# A helical minibinder on a META domain

The starting design is a 68-residue minibinder that lays its second and third helices across the strands and loops of its target, a META domain-containing protein from Hydrogenimonas.

Target: MLKMFLAGCVAILYFTGCAQQPKPVQHVVETVHIEGKRWQLMSFGNHAMVVPQNAWMLLHNERYEGFAGCNGLGGSYEKDGKTIHFAMDPHTMLACPDIKGENEFRKRLLEVDAYDFEDGMLVLKRNGEKSLLFMEFEK

Starting design: SREELEEEIREMLKEIREILKKNPSSAILQKLLQLLIQMYFVAQKHGASKEFKKEIREAMKEVLRAQQ

Modelled complex:
């Protein structure tokens, strides 16, 4: 098996501290804004558990909107640094065929206390553990 | 090995794209999306590069567009 020893690789000798040196991009990633983007739900944590097909949200001006599957999703959020908390409008819930997936999404969203980014994906966390993973997706 | 895993995943991506060319049903599209998500986390667990994981995410976007 080829070792990624070459990983530093190309780093060539000059930065065997193969610390991701050649990536000035990292400074920009930490300033990526979560608002104004459509976030498609991809997973519950790192599990390949089935998520609702039409589950997404968009955050703007301390309000969020979207779908939890086949029912509307919306409410307010408060963000301070990397901490974030969501509150959900109490009257948005109607029955639909995959209500279990929608309920799981809503439950996890209300439990979120922080967010982060991994490889351009939005990661919402609870007590340090990944809970909801989103990919930016424009129709 | 990671290289063998990545090679297998690339073959699966090729197969998925062939299926997409046939305008599959909504049910099939959902299954393809779930498979791609699973492939993404398997790749991540085995230390796949950001570039390789991006290949998988691009395939996910292809399926999402087909669901529109």
């Amino acid at each position: 098996m080829l070792k990624m020893f070459l990983a530093g690789c190309v780093a060539i000798l000059y930065f065997t501290g193969c610390a991701q040196q050649p990536k000035p991009v990292q400074h920009v990633v930490e300033t990526v804004h979560i608002e104004g983007k459509r976030w498609q739900l991809m997973s519950f944590g790192n599990h390949a558990m089935v998520v609702p097909q039409n589950a997404w949200m968009l955050l703007h001006n301390e309000r969020y909107e979207g779908f939890a599957g086949c029912n509307g999703l919306g409410g307010s959020y408060e963000k301070d640094g990397k901490t974030i908390h969501f509150a959900m409008d109490p009257h948005t819930m109607l029955a639909c065929p995959d209500i279990k997936g929608e309920n799981e999404f809503r439950k996890r969203l209300l439990e979120v206390d922080a967010y982060d980014f991994e490889d351009g994906m939005l990661v919402l966390k609870r007590n340090g553990e990944k809970s909801l993973l989103f990919m930016e997706f424009e129709k | 090995s990671r290289e063998e895993l990545e090679e297998e995943i690339r073959e699966m991506l090729k197969e998925i794209r062939e299926i997409l060319k046939k305008n599959p049903s909504s049910a099939i599209l959902q299954k393809l999306l779930q498979l791609l998500i699973q492939m993404y986390f398997v790749a991540q667990k085995h230390g796949a590069s950001k570039e390789f994981k991006k290949e998988i995410r691009e395939a996910m976007k292809e399926v999402l567009r087909a669901q529109q």

From helix 2, Ile37 rests on target Met42, Tyr40 on target Met121, and Phe41 on target Ser43, Asn46 and Leu133. From helix 3, Lys53 and Arg57 meet target Asp119, Met60 lies against target Met42 and Met135, and Leu64 against target Gln40 and Phe137.

All structures and outcomes here are computed predictions, not measurements. Every mutation is in the binder, and each mutant is built on and compared with the running best.

## Helix 3 and helix 1

Would one expect the leucine 64 to serine mutant to bind less well? Yes, far weaker binding is predicted. Leucine covers target Gln40 and Phe137, whereas the serine mutant cannot be placed reliably on the target. A small polar group probably cannot replace that hydrophobic contact.

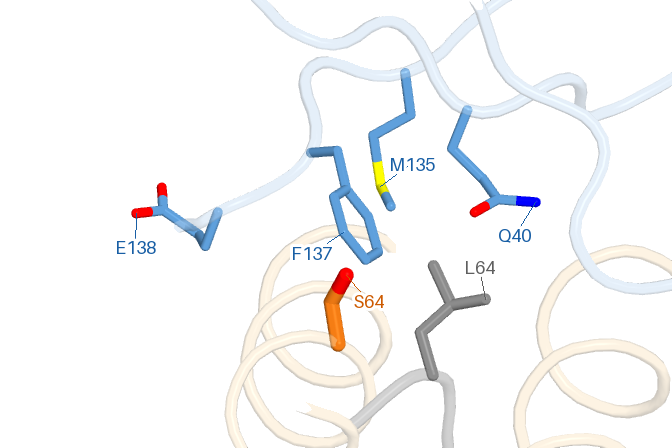
Leucine 64 to serine near target Gln40 and Phe137, with the old side chain gray, the new one orange and target residues blue. The close-ups each come from a single predicted structure, whose polar contacts are dashed; the text counts only contacts that most of the models share.

Would glutamate 3 to methionine bind less well than the running best? No, it is predicted to bind about as well. Neither side chain holds a lasting contact with the target from helix 1. Like other neutral changes, this one is dropped.

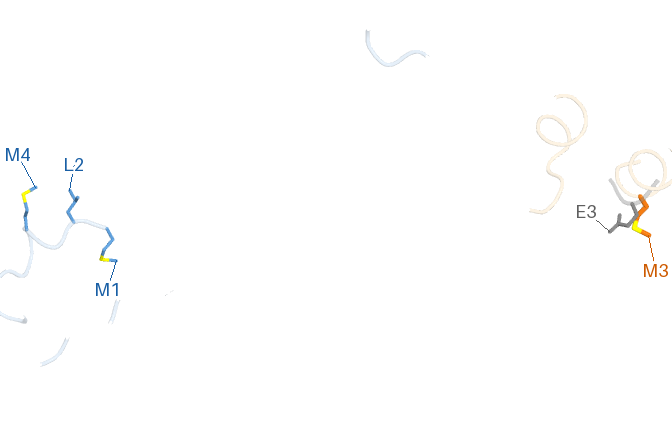
Glutamate 3 to methionine, with target Met1, Leu2 and Met4.

## Helix 2 and the loops it faces

What are phenylalanine 41 to aspartate and arginine 65 to glutamate likely to do to binding? Likely diminish it. Aspartate gives up the ring's contacts with target Ser43, Asn46 and Leu133, and the binder shifts. Glu65 still lies against target Phe137, so the missing ring is the likelier cause.

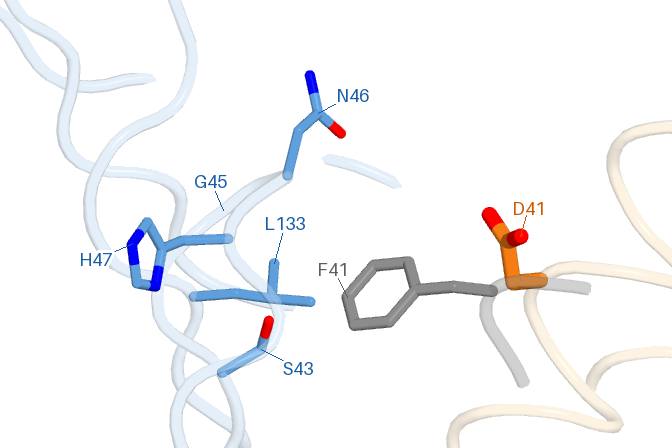
Phenylalanine 41 to aspartate, with target Ser43, Asn46 and Leu133.

Should I expect phenylalanine 41 to tyrosine with lysine 53 to glutamate to boost binding? No, expect a steep decline. No dependable bound arrangement emerges. Glutamate may repel target Asp119, lysine's former salt bridge partner, and tyrosine's hydroxyl may fit poorly where phenylalanine sat. Either could be responsible.

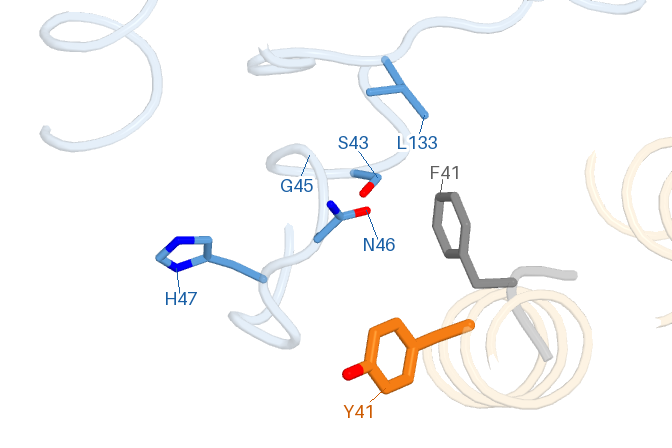
Phenylalanine 41 to tyrosine, with target Ser43, Asn46 and Leu133.

Would one expect the isoleucine 37 to valine mutant to bind less well? No, better binding is predicted. Valine, one carbon smaller, keeps target Met42 and adds target Ala48. Binder Ser26 and Gln30 gain hydrogen bonds to target Gln53 and the backbone of target Val51, respectively, suggesting that the helix settles more snugly. This mutant becomes the running best.

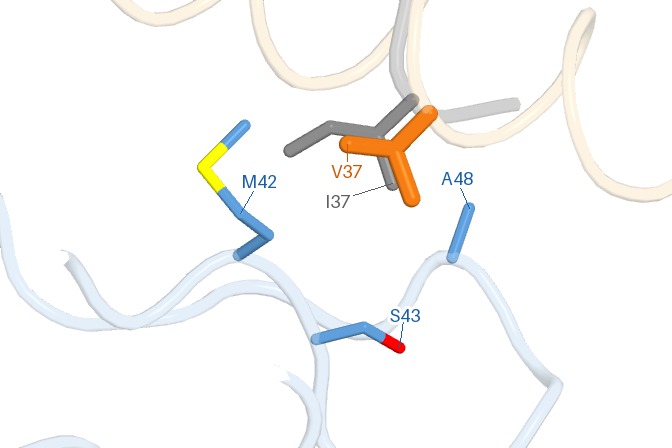
Isoleucine 37 to valine, with target Met42, Ser43 and Ala48.

Would serine 26 to glutamine with lysine 53 to phenylalanine bind less well? No, it is predicted to bind better. Gln26 only grazes target Gln53, losing serine's hydrogen bond, and Phe53 trades the salt bridge for packing against target Asp119. The benefit may be indirect: binder Tyr40 swaps a hydrogen bond to that aspartate for one to the backbone of target Glu118, while binder Gln44 gains one to the aspartate. Both mutations are carried forward.

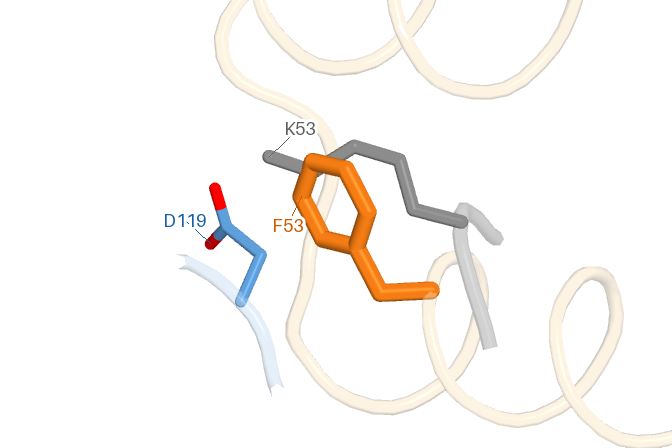
Lysine 53 to phenylalanine, with target Asp119.

## Around target Gln40 and Phe137

What are glutamine 34 to glutamate and leucine 64 to arginine likely to do to binding? Likely diminish it greatly. Position 34 loses its hydrogen bond to the backbone of target Ala48. Arg64 finds hydrogen bonds to target Gln40 and Gln53 but leaves target Phe137, as do binder Lys61 and Arg65. The new polar contacts apparently cannot cover these losses.

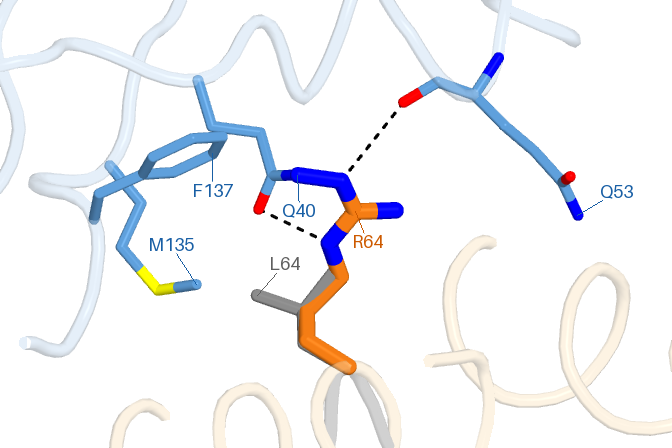
Leucine 64 to arginine near target Gln40, Gln53 and Phe137, with the old binder laid onto the new pose.

Should I expect leucine 64 to methionine to boost binding? No, expect a large decline. Methionine keeps target Gln40 and Phe137 and adds target Met42 and Met135, though binder Arg57 leaves target Met121 and binder Lys61 leaves target Phe137. The contacts hardly explain so large a drop; leucine's branched shape may matter.

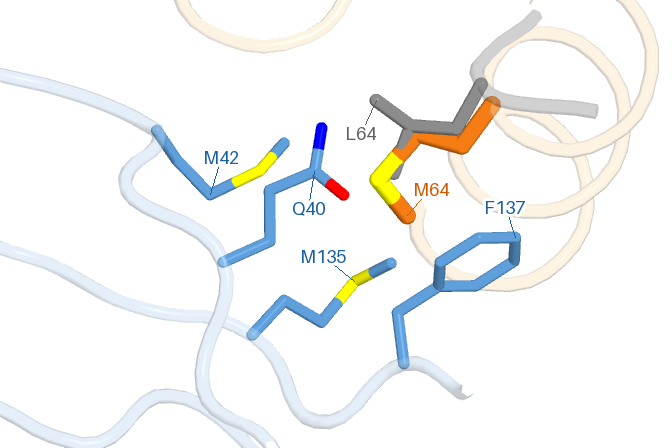
Leucine 64 to methionine, with target Gln40, Met42, Met135 and Phe137.

## Along the face of helix 2

Would one expect the tyrosine 40 to phenylalanine mutant to bind less well? No, comparable binding is expected. Removing the hydroxyl removes hydrogen bonds to the backbone of target Glu118 and Asp119, but the ring stays against target Asp119 and Met121. The ring seems to be what counts. Tyrosine remains in the running best.

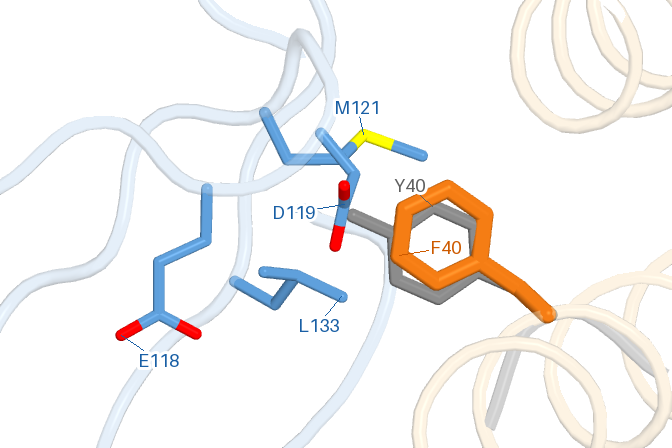
Tyrosine 40 to phenylalanine, with target Glu118, Asp119 and Met121.

Would tyrosine 40 to leucine with methionine 60 to isoleucine bind less well? Yes, it is predicted to bind far less well. Of tyrosine's partners, Leu40 retains only target Met121. Ile60 keeps target Met135 but loses target Met42 and Met121. Together they probably leave the central hydrophobic patch poorly covered.

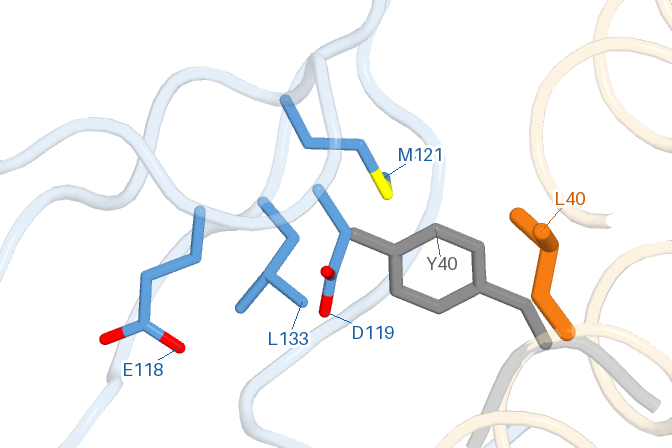
Tyrosine 40 to leucine, with target Asp119, Met121 and Leu133.

What are glutamine 34 to methionine and phenylalanine 52 to isoleucine likely to do to binding? Likely enhance it. In place of glutamine's hydrogen bond, Met34 stretches along target Ala48, Met49 and Val50, a nonpolar run that suits a flexible, greasy side chain. Position 52 makes no persistent target contact in either form, though it could act through the binder's fold. Both mutations join the running best.

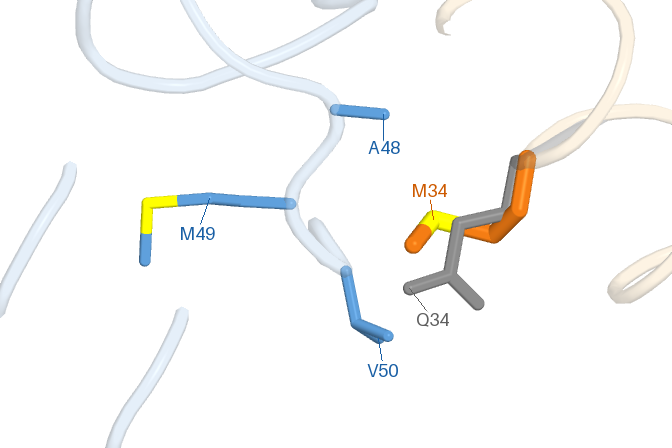
Glutamine 34 to methionine, with target Ala48, Met49 and Val50.

## The acidic loop and the end of helix 3

Should I expect glutamine 44 to glutamate with lysine 61 to isoleucine to boost binding? No, expect a decline. Gln44 hydrogen bonds to target Glu118, Asp119 and Lys130. Glutamate forms a salt bridge with that lysine but sits close to both acids, which probably repel it. Ile61 keeps target Met135 but loses target Phe137, another possible cost.

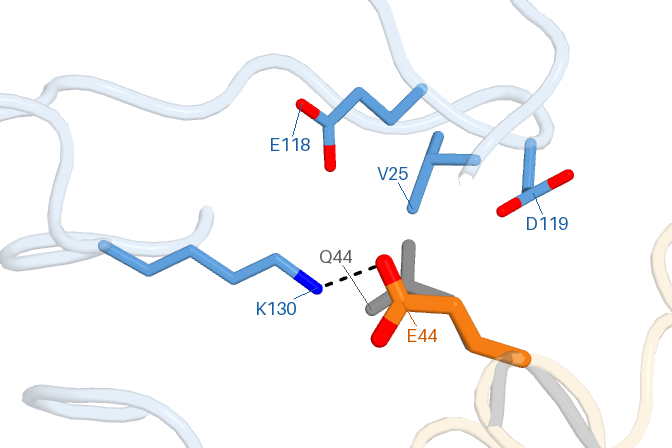
Glutamine 44 to glutamate near target Glu118, Asp119 and Lys130, with the old binder overlaid on the new pose.

Would one expect a mutant combining arginine 65 to glutamate with glutamine 67 to lysine to bind less well? No, similar binding is predicted. Position 65 leans on target Phe137 with either charge, and Lys67 rests against target Gln53, which glutamine only brushed. Charge seems to matter little here.

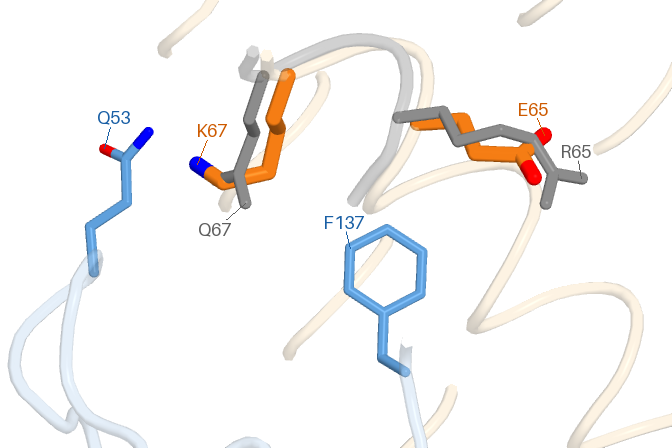
Arginine 65 to glutamate and glutamine 67 to lysine, with target Gln53 and Phe137.

## Between target Ala48 and Asp119

Would phenylalanine 41 to aspartate with glutamine 67 to serine bind less well? Yes, it is predicted to bind less well. The ring's contacts with target Asn46, His47 and Leu133 vanish, and Asp41 merely skims target Lys130. The binder shifts, taking its Met34 and Val37 off target Ala48. A new backbone hydrogen bond from Ser67 to target Lys139 apparently does not compensate.

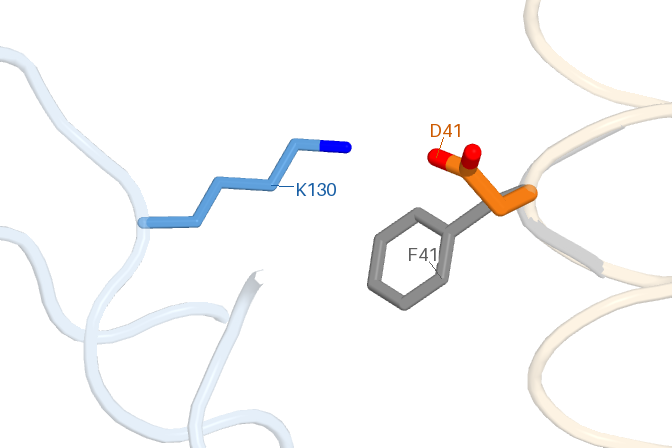
Phenylalanine 41 to aspartate near target Lys130, with the old binder superposed on the new pose.

What is glutamine 44 to histidine likely to do to binding? Likely nothing. Histidine preserves the hydrogen bonds to target Asp119 and Lys130 and lies against target Glu118. Another polar side chain without negative charge seems to serve equally well.

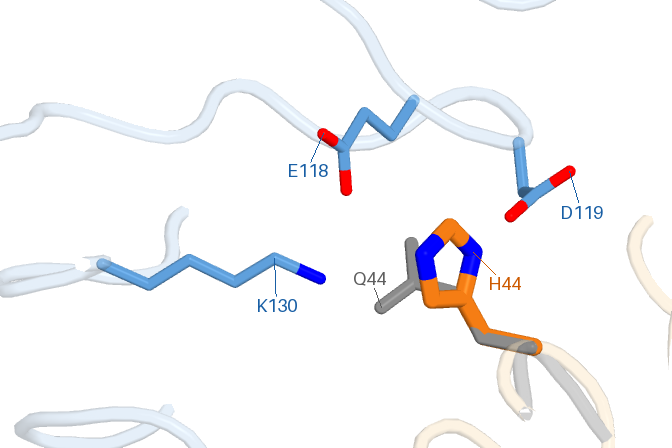
Glutamine 44 to histidine near target Glu118, Asp119 and Lys130, with the old binder laid onto the new pose.

Should I expect methionine 34 to isoleucine with tyrosine 40 to histidine to boost binding? No, expect little change. Ile34 keeps only target Val50, while His40 loses tyrosine's hydrogen bond but stays against target Asp119 and Met121. A nonpolar residue at 34 and a flat ring at 40 may be enough.

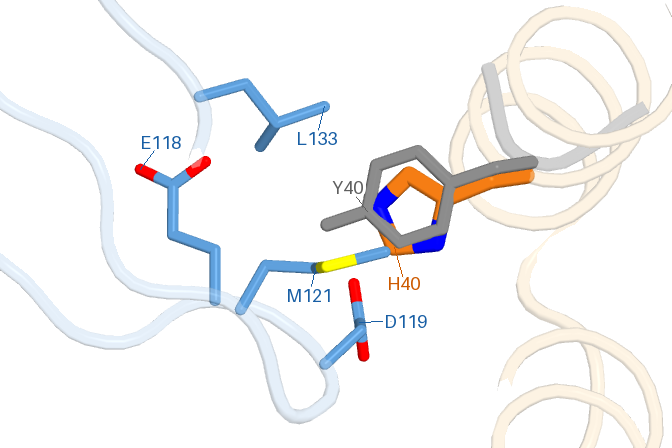
Tyrosine 40 to histidine, with target Glu118, Asp119 and Met121.

Would one expect a mutant pairing phenylalanine 41 to glutamine with arginine 65 to valine to bind less well? Yes, much weaker binding is predicted. Gln41 replaces the ring's packing with a hydrogen bond to the backbone of target Gly45, and the binder slides off target Ala48 and Met49. Val65 still touches target Phe137, so suspicion again falls on position 41.

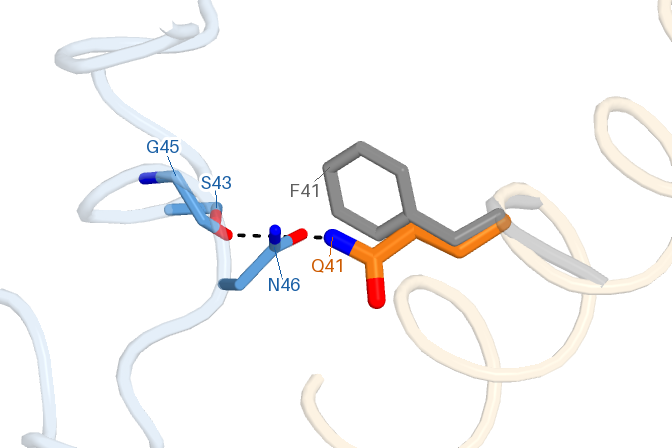
Phenylalanine 41 to glutamine near target Ser43, Gly45 and Asn46, with the old binder overlaid on the new pose.

Would valine 37 to glutamate bind less well than the running best? Yes, it is predicted to bind far less well. Glutamate abandons target Met42 and Ala48 and hydrogen bonds to target Ser43. The binder moves, and its Leu33 and Met34 lose packing too. This spot appears too tight and nonpolar for a longer, charged side chain.

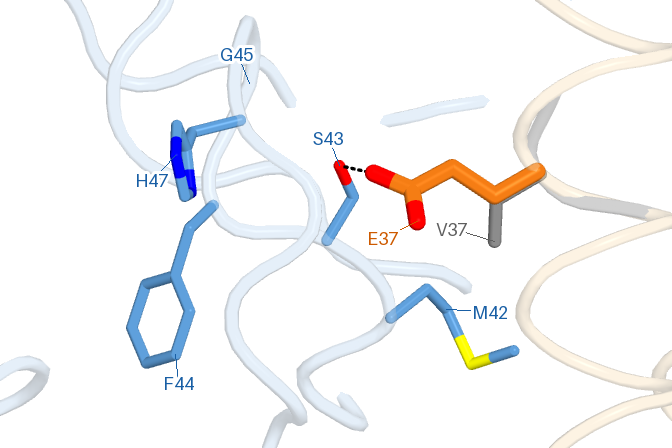
Valine 37 to glutamate near target Met42 and Ser43, with the old binder superposed on the new pose.

What are tyrosine 40 to arginine and lysine 61 to tyrosine likely to do to binding? Likely diminish it sharply. Arg40 forms salt bridges with target Glu118 and Asp119, and Tyr61 adds a hydrogen bond to the backbone of target Glu136. However, position 40 leaves target Leu133, and binder Met34, Val37 and Gln44 all lose contacts. That disturbance along helix 2 may outweigh the gains.

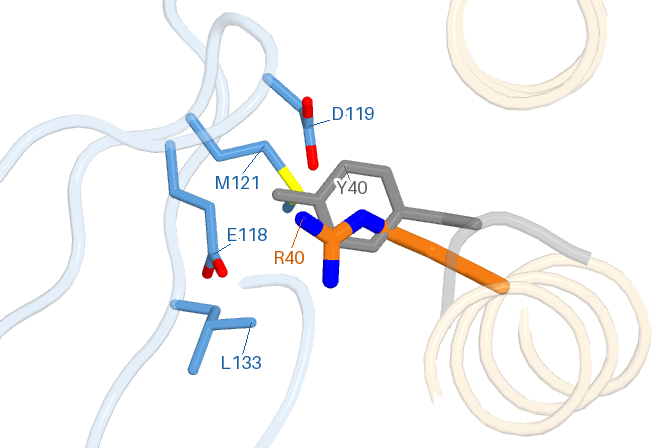
Tyrosine 40 to arginine, with target Glu118, Asp119 and Met121.

## The whole interface

The best design overall is: SREELEEEIREMLKEIREILKKNPSQAILQKLLMLLVQMYFVAQKHGASKEIFKEIREAMKEVLRAQQ

It carries serine 26 to glutamine, glutamine 34 to methionine, isoleucine 37 to valine, phenylalanine 52 to isoleucine and lysine 53 to phenylalanine. It is predicted to bind far better than the start, with a confidently modelled interface.

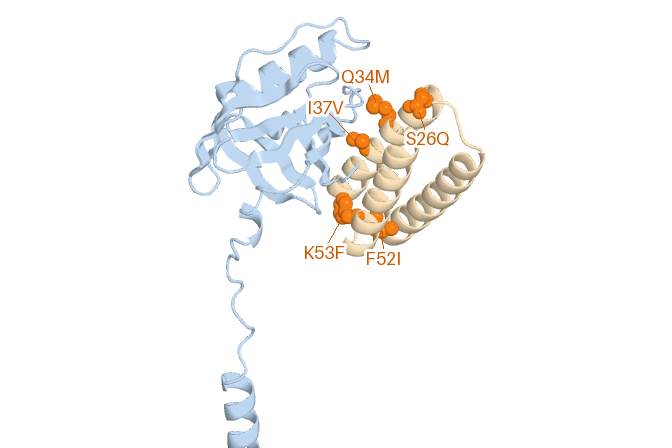
The final complex, with the target pale blue, the binder pale orange and the changed side chains as orange spheres.

The predictions favor a closely fitted hydrophobic face over target Met42, Met121 and Met135. On binder helix 2, that means a nonpolar side chain at 34, a small one such as valine at 37, an aromatic ring at 40 and phenylalanine at 41. Glutamine or histidine at 44 suits the target's acidic loop. On helix 3, they favor leucine specifically at 64 and keeping methionine at 60, with Phe53, Arg57 and Lys61 completing the face. Positions 34, 41, 53, 60 and 61 change only in pairs and 57 never changes, so their roles are less certain.

The same predictions argue against acids at binder positions 37, 41 and 44, and against trading well-fitted packing for extra hydrogen bonds or salt bridges.